The target was an OmpA family protein from Alphaproteobacteria.

Target sequence, possibly a single domain of the protein: MVNNAVNNARNCGVASVQIDGHTDTSGSATYNQGLSERRARAVRDEMVRLGVPTGSISLNAFGQTQLAVQTRDGVREPLNRRAEVRMDLR

Starting nanobody, numbered sequentially along the chain: QVQLQESGGGLVQPGGSLRLSCAASGGTGSDILMSWVRQAPGEGREWVSSIASAGGNTFYADSVKGRFTIARDNVKNTLYLLMDSLKSDDTAVYYCAKLVITEDDRFYIHWGQGTQVTVSS

Predicted structure:
């Protein structure tokens, strides 16, 4: 597997690869929620193209609610427009 | 344009070690993930390892976990794969891959040309 996470998927309580989508504060919160979902999905799709087993990947969409660089509302910030890949521990 | 150039492959005996390097240059956008993917003769591509740009989390295929280490030097913009305890079934061409996202939400995987690792007799 991408490590032991895929083998453990058979047993409930599986550690998994998490993909977190984020936006900056330019745009409405509702729009940015949807954008962060699309961003996370696109990263997953590309990881699948690399060969990462899909059964171990989960998606999370945070919209503009978790900024890497703090800004006021309505600010374009490339560092906040991101997707993060992490291993979720159980 | 992102350019990826692998090096460090070669012929090694079972139980040996190699360090692969992948120098990255050029391009714009935020990288998300760098990966090593290998392909043995007559086989499909097999994902080996990845390192996330944010947080530096590392991921390994079960077949290499505990033997291989992925690392990244952000100053040199270079990805490494430290391979220990090599076995004959590690023989493959090893490719570096870089997943980037541009400001307009386009996603690209850039691939290097590969470097041959042969673990033999």

All structures and all effects of mutation described here were computational predictions, not measurements.

The nanobody mutant Ile101Leu, altered in CDR3, outperformed the starting design in silico and became the running best. Isoleucine had rested against Arg39 on a target helix, whereas leucine lay against Arg82 on a target strand. The two side chains have the same size and similar hydrophobicity, so the gain probably came from shape. Moving the branch one carbon farther from the backbone may have allowed a better fit against Arg82.

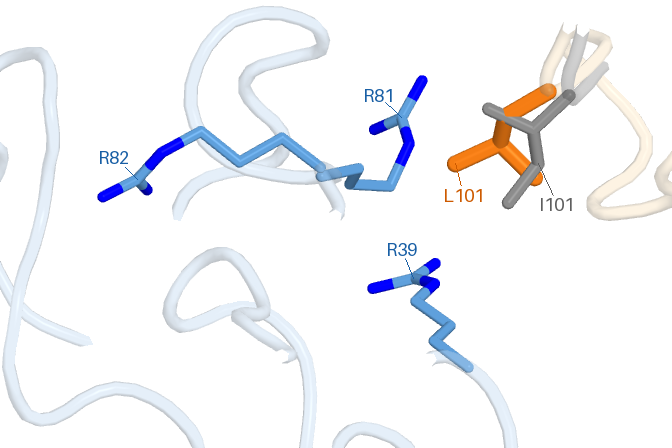
Ile101Leu, with the old side chain in gray, the new one in orange, and target residues Arg39, Arg81 and Arg82 in blue. Each close-up shows one of several predicted models, with close polar atoms joined by dashes; a bond that most other predictions lack is treated as absent in the text.

Ser35Met, in CDR1, was predicted to diminish binding sharply and was not kept. The serine had only grazed Leu50 of the target, and with methionine the complex could not be modelled reliably. There were thus no new contacts to interpret, but a long side chain may not have fitted where the small serine sat.

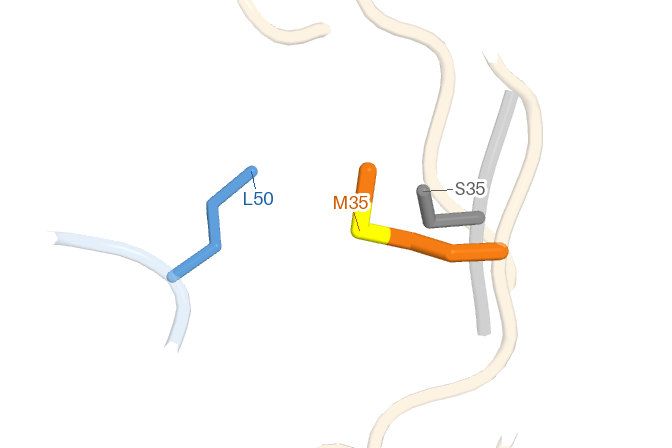
Ser35Met, shown with Leu50 of the target.

In CDR2, Asn57Tyr boosted predicted binding and joined Leu101 in the running best. Asparagine had made only glancing contact with the target strand at Val85 and Arg86, while tyrosine settled against Arg86 and Met87. An aromatic ring offers a broad face to both arginine and methionine side chains, and it plausibly turned a loose approach into useful packing.

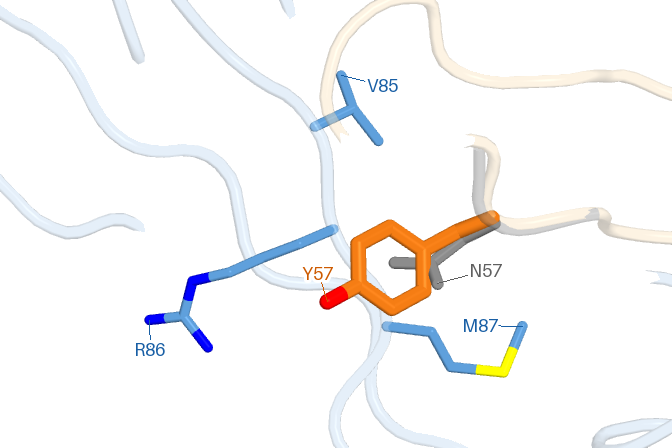
Asn57Tyr beside target Val85, Arg86 and Met87, with the earlier binder superimposed on the new pose.

The Tyr57Met mutant underperformed the running best in silico, so tyrosine stayed. Methionine touched the same target residues, Arg86 and Met87, and the identity of the partners therefore did not explain the loss. A flexible chain may have covered this surface less effectively than a flat, rigid ring.

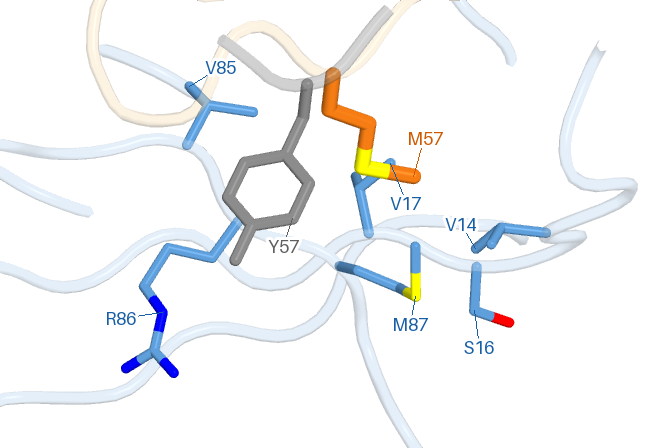
Tyr57Met among target residues including Ser16, Val17, Arg86 and Met87.

Predicted binding fell with Ile109Tyr, in CDR3, and the mutation was set aside. Both side chains lay against Glu46 and Leu50 on the target helix, but in the mutant the nanobody's framework residue Trp47 lost its contact with target Pro53. The larger ring gained no new partner and may have been accommodated at the expense of packing elsewhere.

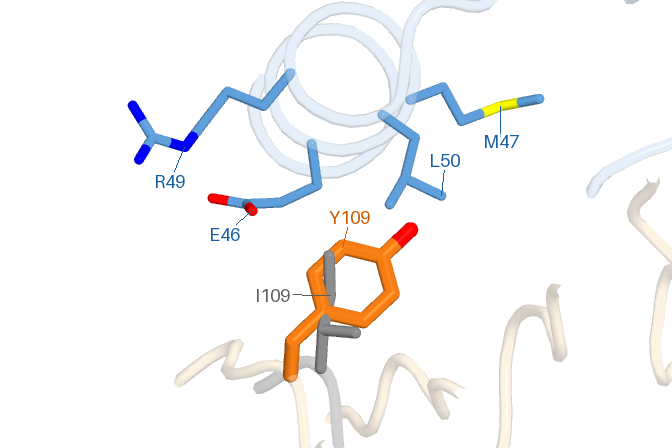
Ile109Tyr with target residues Glu46, Met47, Arg49 and Leu50.

Ser35Met was tried again on the same running best, and it underperformed by a wide margin in silico. As before, exchanging a serine that just brushed target Leu50 for methionine left no dependable model of the complex. The result was consistent with limited room at this CDR1 position, and serine was retained.

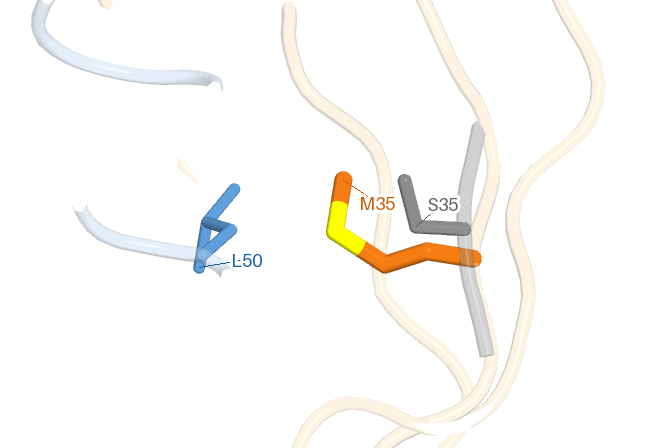
The Ser35Met site and target residue Leu50.

The CDR3 mutation Leu99Phe greatly diminished predicted binding and was not carried forward. Leucine had leaned on target Glu46, and phenylalanine reached both Glu46 and Leu50. Other contacts appeared as well: binder Ile32 met target Ala83, binder Leu101 met target Arg39, and binder Trp47 formed a backbone-to-backbone hydrogen bond with target Leu50.

Against these gains, the binder's Trp47, Phe107 and Ile109 lost their packing with the target's Pro53, Arg39 and Leu50, respectively. The ring may have displaced Ile109 from Leu50 and disturbed the fit along the helix. Added contacts were evidently no guarantee of a better interface when existing ones were given up.

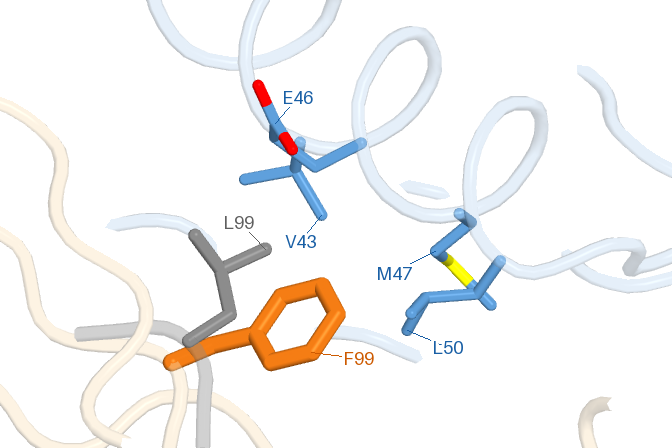
Leu99Phe alongside Val43, Glu46, Met47 and Leu50 of the target.

With Tyr57Ile, the nanobody fell far below the running best in silico, and tyrosine was again kept. The ring had covered target Arg86 and Met87, but the isoleucine mutant could not be placed on the target with confidence. Taken with the methionine result, this suggested that hydrophobicity alone was insufficient at this CDR2 position, although no contacts were available to explain the size of the loss.

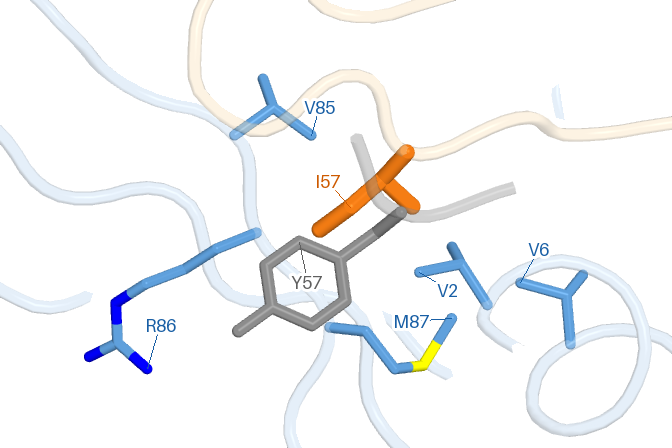
Tyr57Ile with target residues including Val85, Arg86 and Met87.

Leu33Pro, in CDR1, caused a steep drop in predicted binding and was discarded. Leucine had made a hydrophobic contact with Met47 on the target helix, and the proline mutant had no reliably predicted binding mode. Proline has less reach, lacks a backbone amide hydrogen and restricts the main chain, so it could have both removed the contact and distorted the loop.

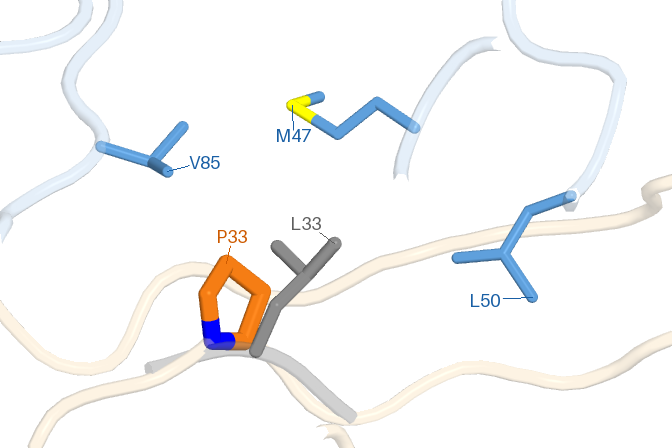
Leu33Pro near target Met47, Leu50 and Val85, with the mutant superimposed on the earlier design's pose.

Ile109Val left predicted binding essentially unchanged, and the running best kept its isoleucine. Valine, shorter by one carbon, still touched target Glu46 but no longer reached Leu50. That contact appeared dispensable for this CDR3 residue, and the position tolerated a smaller branched side chain better than it had a bulky tyrosine.

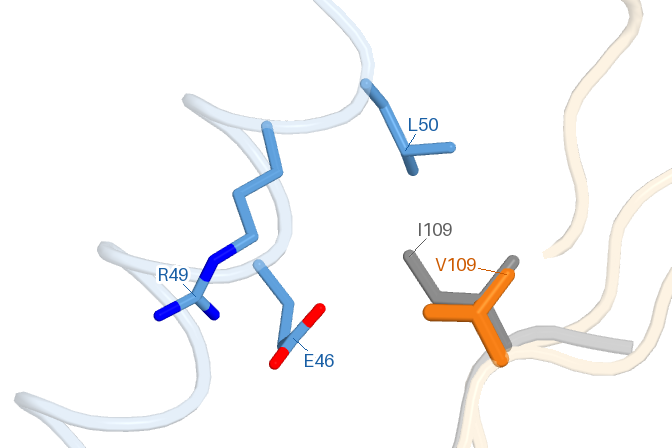
Ile109Val next to target Glu46, Arg49 and Leu50.

The CDR2 mutant Tyr57Arg heavily underperformed in silico and was not adopted. Arginine maintained the contact with target Arg86 but lost the one that tyrosine had made with Met87. It also brought a positive charge alongside another, so electrostatic repulsion may have compounded the loss of aromatic packing.

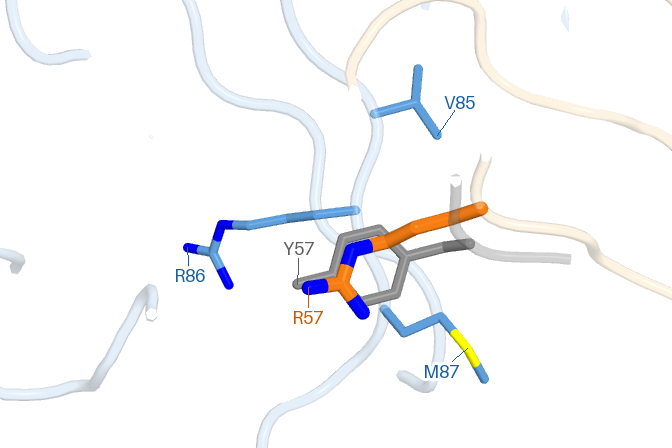
Tyr57Arg and the target strand residues Val85, Arg86 and Met87.

Phe107Val, in CDR3, was predicted to boost binding and entered the running best alongside Tyr57 and Leu101. Phenylalanine had lain across Arg39, Ala42 and Val43 of the target helix. Valine kept Ala42 and Val43 and exchanged Arg39 for Glu46, moving the contact patch along the helix. A compact aliphatic group probably matched the small nonpolar side chains there better than the large ring did.

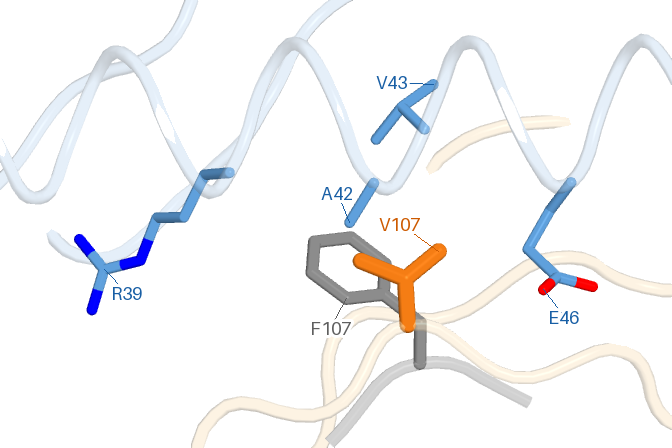
Phe107Val with the target helix residues Arg39, Ala42, Val43 and Glu46.

Also in CDR3, Leu101Tyr underperformed the running best in silico, and leucine remained. Tyrosine gave up leucine's contact with target Arg82 and instead lay against Arg39, to which it formed a hydrogen bond. The nanobody shifted on the target, and its Phe59 came into contact with target Met47. The new interactions apparently did not compensate for the altered seating or the loss of Arg82. Isoleucine, too, had engaged Arg39 in place of Arg82 and had ranked below leucine.

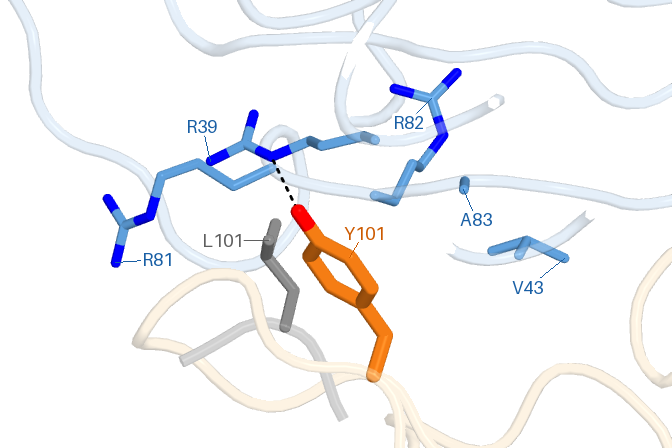
Leu101Tyr amid target Arg39, Val43, Arg81, Arg82 and Ala83.

The Gly55Asp mutant, altered in CDR2, outperformed the running best in silico and replaced it. Glycine had made no consistent contact with the target, whereas aspartate rested against Arg86 and formed a hydrogen bond to the backbone of Met87. A carboxylate is a good hydrogen-bond acceptor, and its charge would be expected to suit the neighbouring arginine, although no salt bridge was modelled.

The surrounding contacts also changed. Binder Ile32 gained target Val85, binder Ala54 gained target Arg86, binder Tyr57 traded target Arg86 for Val17, and binder Phe59 lost target Met87. The benefit may therefore have come from both the new polar anchor and the repacking around it.

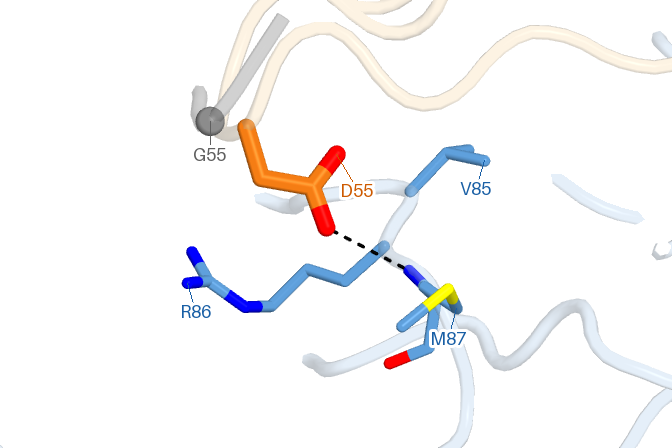
Gly55Asp beside Val85, Arg86 and Met87 of the target.

A large loss of predicted binding followed Leu101Gly, which was rejected. Leucine had been in contact with target Arg82, while glycine found no lasting partner. Removing the side chain eliminated that packing and may also have made CDR3 more flexible. Together with the isoleucine and tyrosine variants, this pointed to a need for a side chain shaped to reach Arg82.

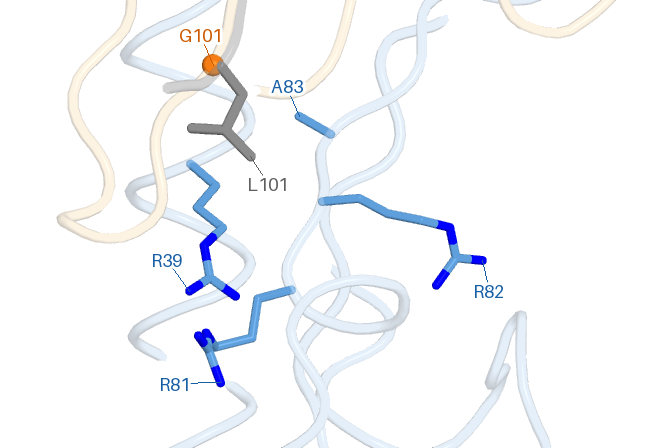
Leu101Gly with target residues Arg39, Arg81, Arg82 and Ala83.

Tyr57Val diminished predicted binding, leaving the running best as it was. In this background tyrosine spanned Ser16, Val17 and Met87 of the target, of which valine reached only Met87. The binder's Ile32 and Leu33 also lost target Val85, and its Phe59 lost target Met47. The ring thus seemed both to bridge separate segments of the target and to help seat other parts of CDR1 and CDR2. Valine cost less than isoleucine had, but the two were tested in different backgrounds and could not be compared directly.

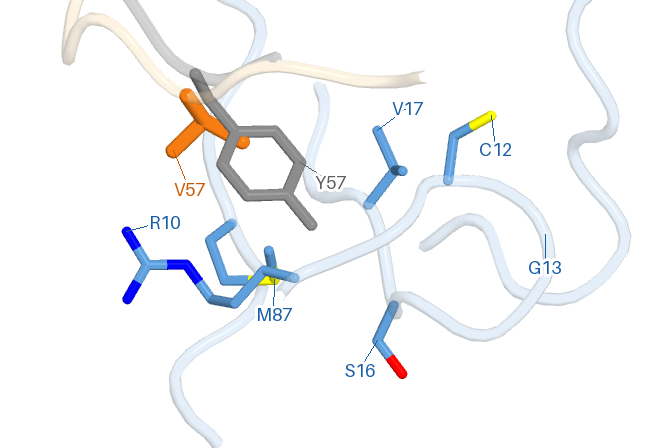
Tyr57Val with target residues including Ser16, Val17 and Met87.

The best design overall was Gly55Asp/Asn57Tyr/Ile101Leu/Phe107Val. It far outperformed the starting nanobody in silico, and its interface was predicted with confidence.

Final sequence: QVQLQESGGGLVQPGGSLRLSCAASGGTGSDILMSWVRQAPGEGREWVSSIASADGYTFYADSVKGRFTIARDNVKNTLYLLMDSLKSDDTAVYYCAKLVLTEDDRVYIHWGQGTQVTVSS

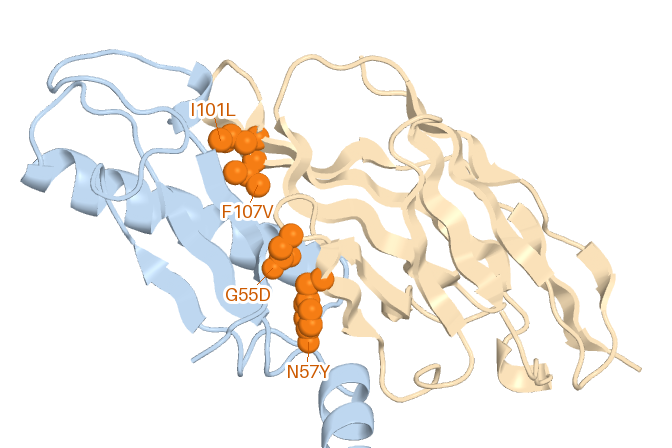
The whole final complex, with the target in pale blue, the nanobody in pale orange, and the side chains that differ from the start as orange spheres.

Overall, the predictions favored a binder that covered the target's helix and adjacent strands with closely fitted, mostly nonpolar side chains. On the strand side, they preferred tyrosine at binder position 57, spanning target Ser16, Val17 and Met87, and aspartate at 55, beside target Arg86 and hydrogen-bonded to the Met87 backbone. Leucine was the best residue tried at 101, where it met target Arg82. Along the helix, they favored aliphatic residues of modest size: valine at 107 against target Ala42, Val43 and Glu46, and leucine at 99 and isoleucine or valine at 109, both against Glu46.

Retained residues completed the modelled interface. Binder Ile32 and Leu33 linked target Val43 and Met47, respectively, to Val85, and the binder's Trp47, Phe59 and Trp111 covered the largely nonpolar surface from target Met47 to Pro53. Binder Asp105 formed a salt bridge with target Arg39. Of these binder residues only Leu33 was mutated, so the importance of the others remained untested.

The predictions disfavored aromatic bulk at binder positions 99, 101, 107 and 109, methionine in place of the small Ser35, proline at 33, glycine at 101, and every tested alternative to the ring at 57, whether polar, hydrophobic or positively charged.